Client: My target is a bacterial antibiotic biosynthesis monooxygenase: MIARIWRGTVREADKDIYYEYLQKTGLKEYADTPGNRGVHTLRRIADGKCEFLLLTLWDSWEAIKAFAGPDYEKAVYYPEDDKYLVDRGPKVDHYEVLKS

My starting design is a 93-residue minibinder: MSPIERELDELAKEAYYANEDLLPVYRIWRNFADQMTDSFINKIIEALKKFLKEGDIKKVAKEIIEILERYLGELIKKFYPFNKLKELYKKLQ

Here is the predicted structure of the unmutated complex.
């Protein structure tokens, strides 16, 4: 099992509207992609900003590529992300899951 | 982004704003950008301009599916947004 971690930051005032946007975009696509095993959507508020962390779980690299395409280390973004995100990375981190 | 890539990005966003069922087109562009030549991008731009003028979602889905199969072949076959685009076309028949 592989963990794929995405981080993005919005203004605190946008925390709820961005979460609603995630539900119709990234969170929906995770659930619909074969080989996805779930997602934990976390947020943290500090200094007038809200950081989102999406901890996504996958059966295989093939499942990740089905979601993210061949350049799977690049972050996946959606049409309105520029409207909300004030900070985001170009790449995402992947980890082997050791929990049994 | 090059000028032609910026044009595709804007048109794919405009198409999505016109009909949210076209989200797969935006996802394909953003996640396959490194596999797209200018000729490839121009064909998608032409299809999206036609959609924005005429509003024919079935036609644009068909045209983009054909372009993607021609230029990407096996690379696009298992990509989730491509499968959603094919489902959209099938649903509209």
């Amino acid at each position: 099992m592989i963990a794929r971690i995405w981080r993005g930051t919005v203004r605190e005032a946008d925390k709820d509207i961005y979460y609603e946007y995630l539900q119709k975009t990234g969170l929906k696509e995770y659930a619909d992609t074969p080989g996805n095993r779930g997602v934990h959507t976390l947020r943290r508020i500090a200094d007038g900003k809200c950081e989102f962390l999406l901890l996504t779980l996958w059966d295989s690299w093939e499942a990740i590529k089905a979601f993210a395409g061949p350049d799977y280390e690049k972050a996946v973004y959606y049409p309105e992300d520029d409207k909300y995100l004030v900070d985001r990375g170009p790449k995402v981190d992947h980890y082997e899951v050791l929990k049994s | 982004m090059s000028p032609i890539e910026r044009e595709l990005d804007e048109l794919a966003k405009e198409a999505y704003y016109a009909n949210e069922d076209l989200l797969p087109v935006y996802r394909i562009w953003r996640n396959f950008a490194d596999q797209m030549t200018d000729s490839f991008i121009n064909k998608i731009i032409e299809a999206l301009k036609k959609f924005l003028k005429e509003g024919d979602i079935k036609k644009v889905a068909k045209e983009i599916i054909e372009i993607l199969e021609r230029y990407l072949g096996e690379l696009i076959k298992k990509f989730y947004p491509f499968n959603k685009l094919k489902e959209l076309y099938k649903k509209l028949q």

How does it sit on the target?

Consultant: All structures and binding effects here are computed, not measured. The binder's first two helices meet a target loop around Tyr78 and Pro79. The second also reaches target Glu29 and the stretch from Phe67 to Lys74, while binder Phe79 and Tyr80 lie by target Ala66. This design is our first baseline.

Client: Binder Tyr26, in helix 2, rests against target Tyr78 and Pro79. Does the Tyr26Phe mutant lose affinity?

Consultant: No, it is predicted to gain affinity, and it becomes the baseline. Phenylalanine touches the same two residues. The ring probably supplies the useful packing, while the hydroxyl may be costly to shield from water.

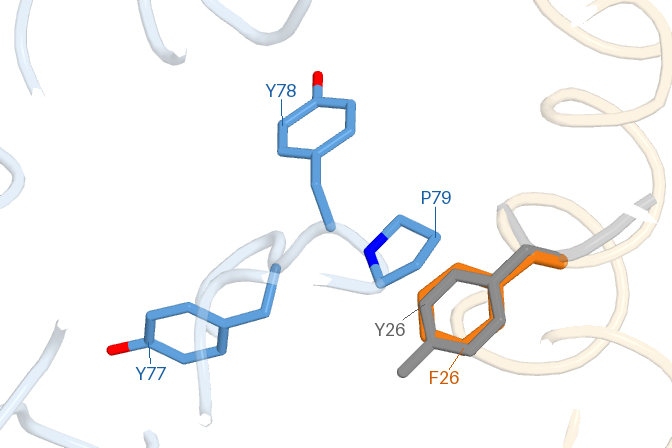
Tyr26Phe by target Tyr78 and Pro79, with the old side chain gray, the new one orange and target residues blue. Here and below, any dashes link polar atoms that lie close in one sampled model; the description keeps to bonds found in a majority of the models.

Client: Binder Phe32, also in helix 2, touches target Pro70. Should I prioritize Phe32Tyr?

Consultant: There's no particular reason to; predicted binding is about unchanged, so Phe32 stays. Tyrosine keeps the proline contact, and its hydroxyl seems to add nothing.

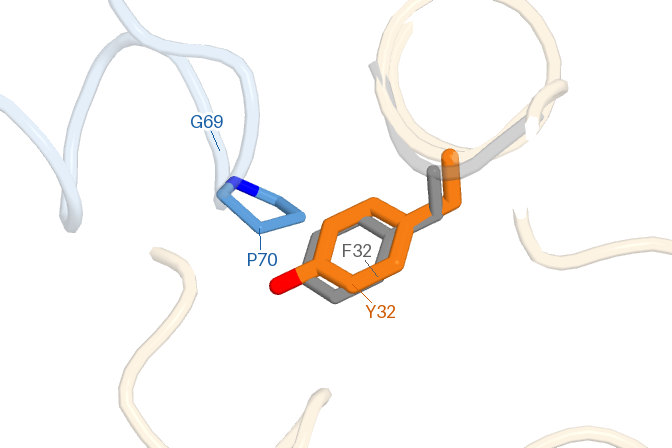
Phe32Tyr beside target Gly69 and Pro70.

Client: Binder Asp34, further along that helix, sits near the like charge of target Asp71. What happens to binding with Asp34Asn?

Consultant: It likely goes down sharply. Asn34 has no stable target contact, and the binder shifts. Its first helix gains contacts, but Phe26 leaves target Tyr78 and Pro79, and binder Lys13 loses its salt bridge to target Asp82. That rearrangement may outweigh any relief from repulsion.

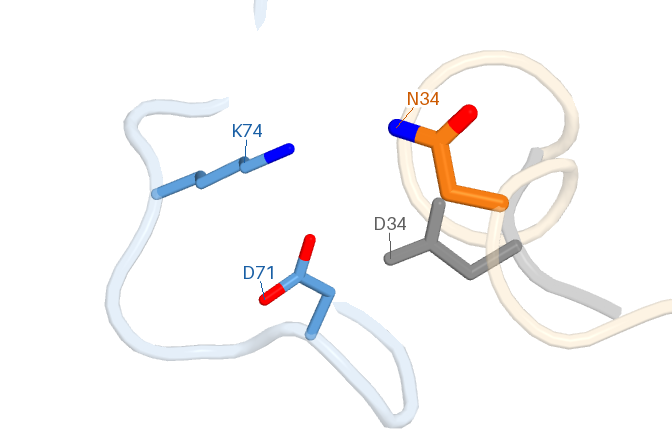
Asp34Asn with target Asp71 and Lys74.

Client: Binder Phe26 lies against target Tyr78 and Pro79. Is Phe26Leu something I'd regret ordering?

Consultant: Probably; modelled binding gets much worse. Leucine reaches target Pro79 but loses Tyr78, and a new hydrogen bond from binder Arg30 to the target Tyr77 backbone doesn't compensate. Spanning this patch seems to take an aromatic ring.

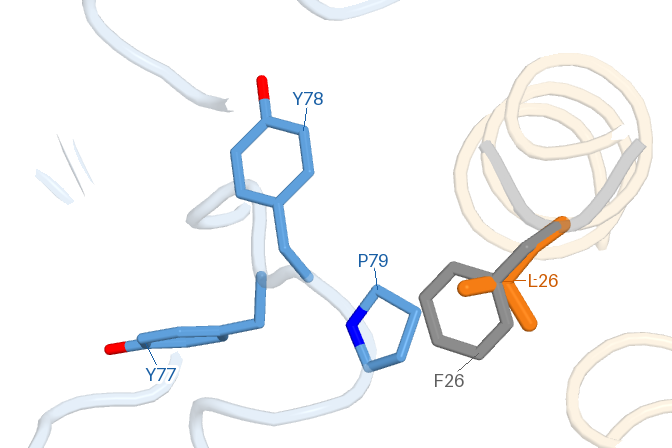
Phe26Leu beside target Tyr77, Tyr78 and Pro79.

Client: Back at binder Asp34, near target Asp71, describe how Asp34Gln binds compared with the baseline.

Consultant: It is expected to bind much as the baseline does, and isn't carried forward. Glutamine only grazes target Lys74. Removing the negative charge brings no evident benefit.

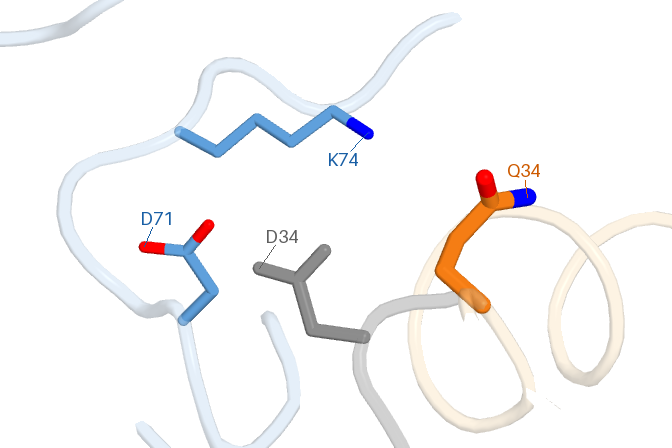
Asp34Gln with target Asp71 and Lys74.

Client: Does Asp34Gly, which removes that side chain from beside target Asp71, lose affinity?

Consultant: Yes, predicted affinity is lost. Glycine makes no lasting target contact, binder Asn31 lets go of target Ala68, and binder Phe79 loses target Ala66. Glycine's flexibility may loosen this part of the helix.

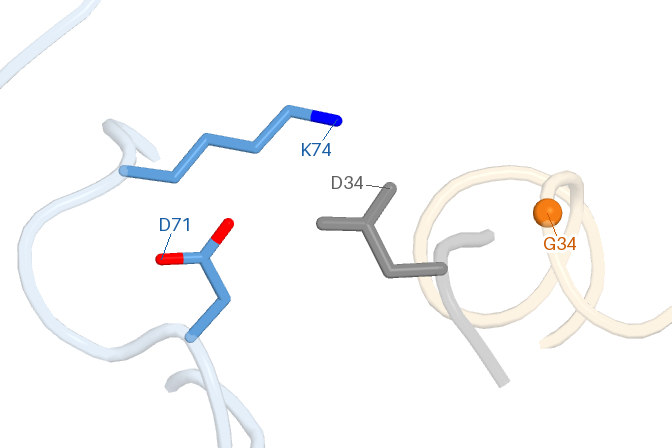
Asp34Gly with target Asp71 and Lys74.

Client: Should I prioritize Phe32Arg, replacing the binder ring that meets target Pro70?

Consultant: No, deprioritize it; computed binding falls steeply. Arginine still touches Pro70, so the contacts alone don't explain it. Since phenylalanine and tyrosine both serve, the proline may prefer an aromatic face to a flexible, charged chain.

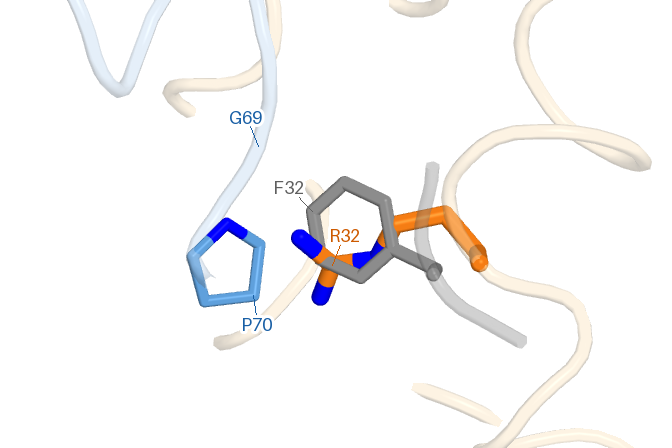
Phe32Arg beside target Gly69 and Pro70.

Client: Binder Glu20, in a loop, forms a salt bridge with target Lys24. What happens with Glu20Ile?

Consultant: Binding likely goes down. Isoleucine finds no steady partner on the target. Trading a charge pair for an unpartnered hydrophobic group is a plausible cost.

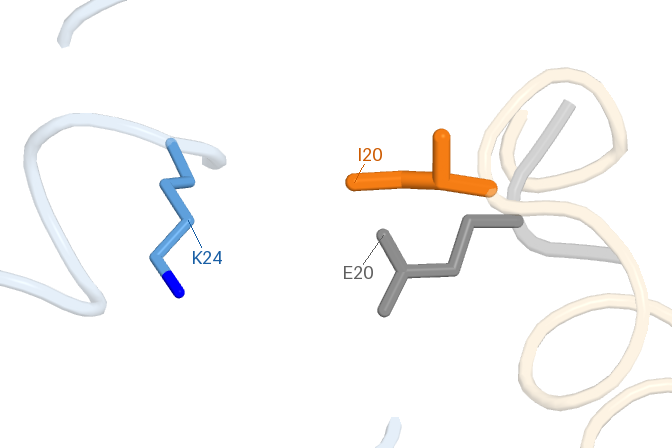
Glu20Ile with target Lys24.

Client: Binder Arg27, in helix 2, pairs with the charge of target Glu29, hydrogen-bonds to the target Phe67 backbone and leans on target Val76 and Tyr78. Would I regret ordering Arg27Met?

Consultant: Probably; predicted binding gets far worse. Methionine keeps only Tyr78. Some contacts form elsewhere, but binder Glu20 and Asn31 lose theirs. Methionine can mimic arginine's hydrocarbon stem but not its charged tip, which appears to anchor this region.

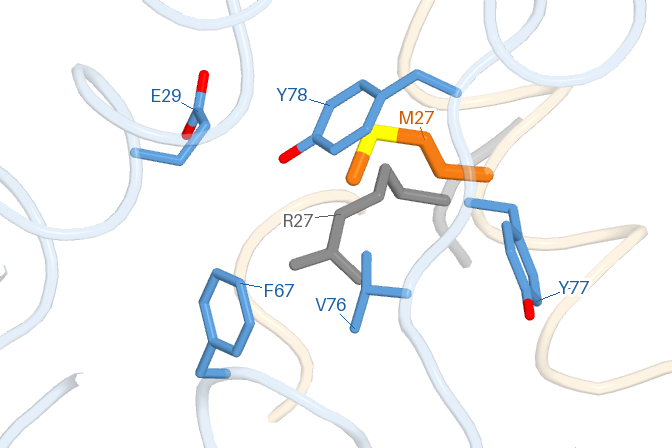
Arg27Met among target Glu29, Phe67, Val76 and Tyr78.

Client: Binder Lys13, in helix 1, makes a salt bridge with target Asp82. How does Lys13Arg compare with the baseline?

Consultant: It is modelled to bind about equally, so Lys13 stays. Arginine keeps the bridge, touches target Pro79 and hydrogen-bonds to its backbone. Either positive side chain seems sufficient, and added contacts need not mean a better design.

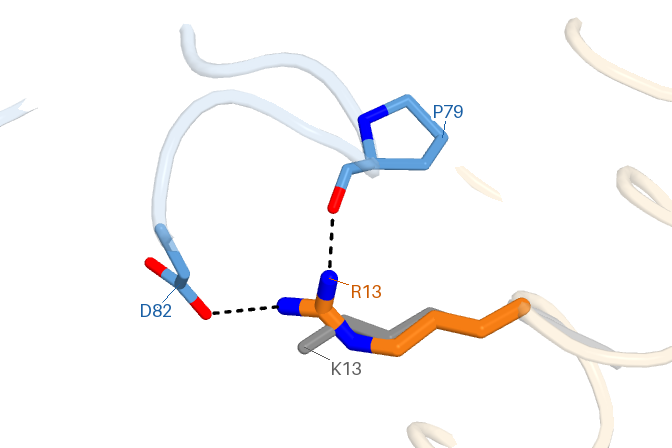
Lys13Arg beside target Pro79 and Asp82.

Client: Binder Phe79, in a loop, covers target Ala66, Ala68 and Gly69. Does the Phe79Asn mutant lose affinity?

Consultant: No, it gains predicted affinity, and the substitution joins Tyr26Phe in the baseline. Asparagine hydrogen-bonds to the target Ala66 backbone. Binder Asn31 adds a hydrogen bond to the target Gly69 backbone, and binder Lys84 pairs with target Asp32, though binder Glu20 loses its bridge. A small polar residue may suit this exposed backbone and let its neighbours settle closer.

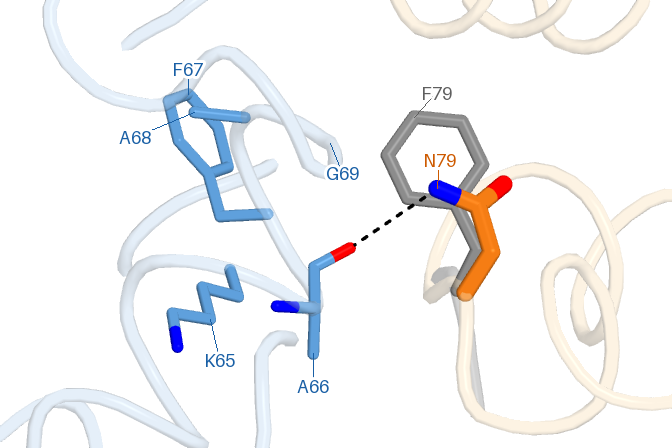
Phe79Asn along target Lys65 to Gly69.

Client: Binder Tyr80, in helix 5, lies against target Glu29, Asp32 and Thr33. It hydrogen-bonds to that aspartate and, backbone to backbone, to target Ala66. Should I prioritize Tyr80Asn?

Consultant: No; binding is expected to fall. Asparagine keeps the backbone bond and hydrogen-bonds to target Thr33, but loses Glu29 and Asp32. Binder Asn31 also loses its bond to target Gly69. Tyrosine's reach and broad ring probably both matter.

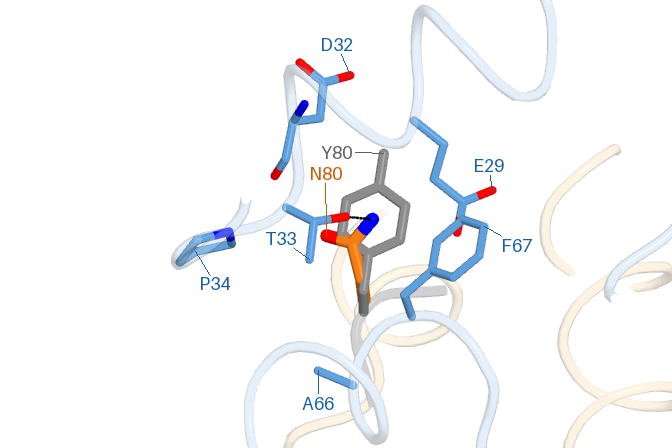
Tyr80Asn among target Glu29, Asp32, Thr33 and Ala66.

Client: Binder Leu23, in helix 2, nestles against target Tyr78 and Pro79. What happens to binding with Leu23Thr?

Consultant: It likely goes down. Threonine only brushes those residues, and is presumably too short and polar to fill the space. Among other shifts, binder Tyr16 gains contact with target Glu80, binder Glu20 approaches that same negative charge, and binder Lys84 loses its salt bridge.

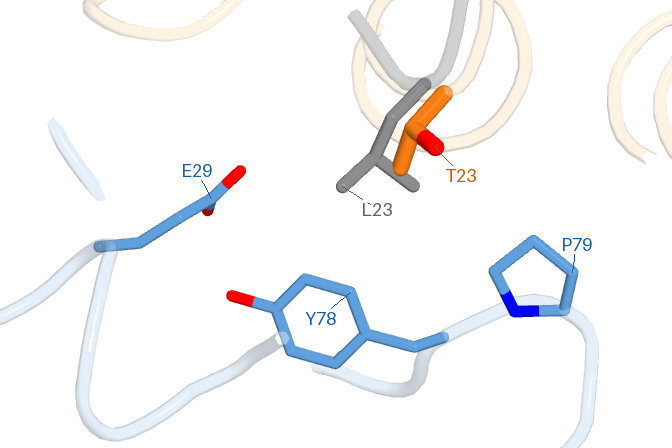
Leu23Thr with target Glu29, Tyr78 and Pro79.

Client: Binder Asp34 still sits near target Asp71. Is Asp34Thr something I'd regret ordering?

Consultant: Probably; computed binding gets much worse, even though threonine hydrogen-bonds to Asp71 and binder Glu20 regains its bridge. Binder Asn31 loses its bond to target Gly69. Threonine's branching may strain the helix, but the contacts don't account for so large a drop.

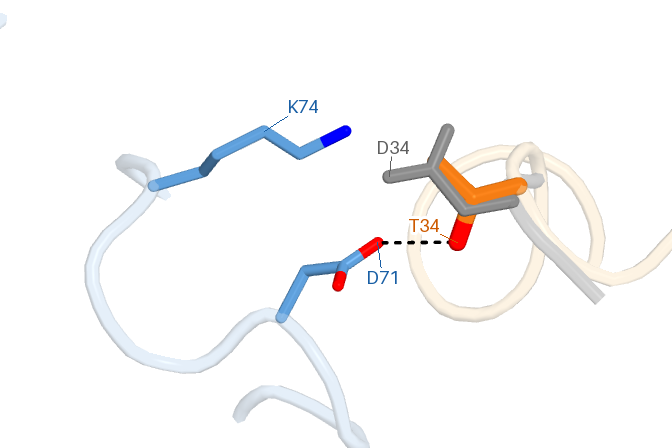
Asp34Thr with target Asp71 and Lys74.

Client: Binder Asn31, in helix 2, touches target Ala68 and Gly69 and hydrogen-bonds to both backbones. Describe how Asn31Ser binds compared with the baseline.

Consultant: It is predicted to bind more weakly. Serine retains only the hydrogen bond to Ala68. The longer amide seems better able to span both residues.

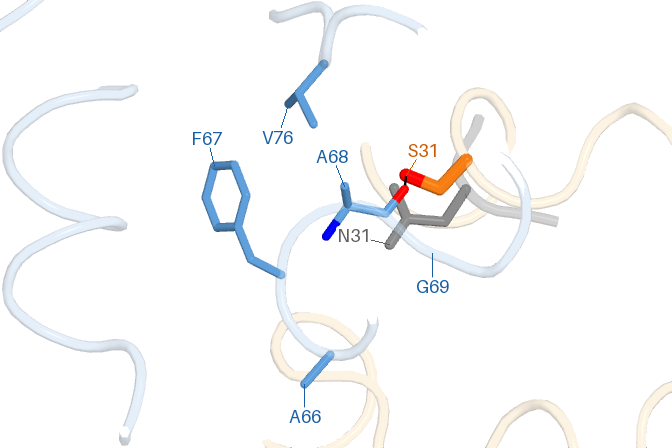
Asn31Ser by target Ala66 to Gly69 and Val76.

Client: Binder Lys78, in a loop, just skims target Ala66. Does Lys78Asn lose affinity?

Consultant: No, modelled affinity is essentially preserved, and the baseline stands. Asparagine makes the same glancing contact, suggesting that neither side chain contributes much.

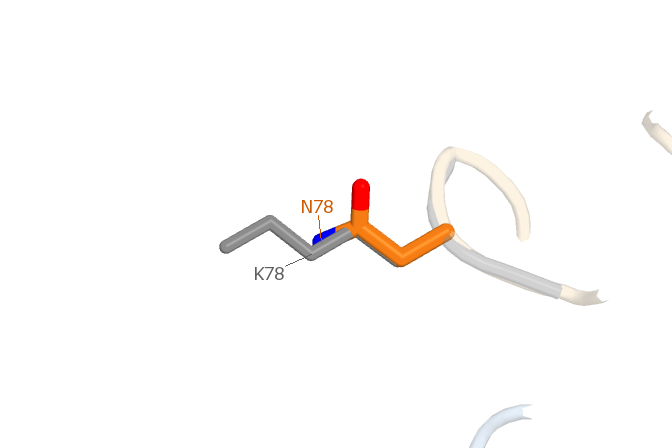
Lys78Asn, with no target residue close enough to be drawn.

Client: Which design comes out best overall?

Consultant: The one carrying Tyr26Phe and Phe79Asn: MSPIERELDELAKEAYYANEDLLPVFRIWRNFADQMTDSFINKIIEALKKFLKEGDIKKVAKEIIEILERYLGELIKKNYPFNKLKELYKKLQ

It is predicted to bind far better than the starting design, and its interface is modelled with confidence.

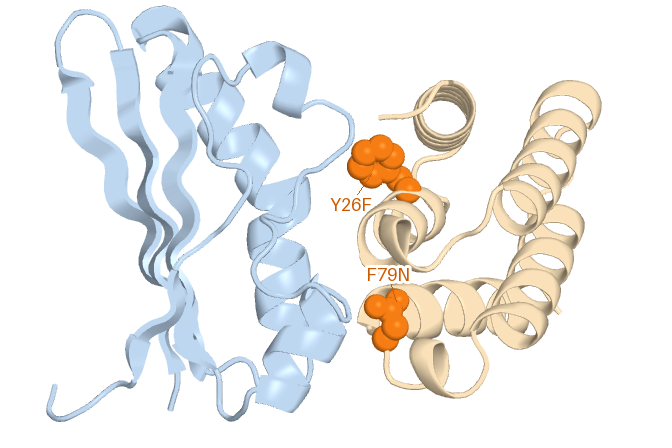
The final complex, with the target pale blue, the binder pale orange and the side chains changed by Tyr26Phe and Phe79Asn as orange spheres.

Client: So what does this target want from a binder?

Consultant: The predictions favor nonpolar cover for target Tyr78 and Pro79, from binder Leu23 and Phe26, and an aromatic ring at binder position 32 against target Pro70. Along the target backbone from Ala66 to Gly69, they favor the amides of binder Asn31 and Asn79. Binder Arg27 and Tyr80 supply the long, hydrogen-bonding side chains that meet target Glu29 and Asp32, and either lysine or arginine at binder position 13 suits target Asp82.

They argue against smaller side chains at binder positions 23, 26, 31 and 80, methionine at 27, arginine at 32 and isoleucine at 20. Binder Asp34 is best left alone despite its like-charged neighbour: glutamine is tolerated, but glycine weakens predicted binding, and asparagine and threonine weaken it greatly.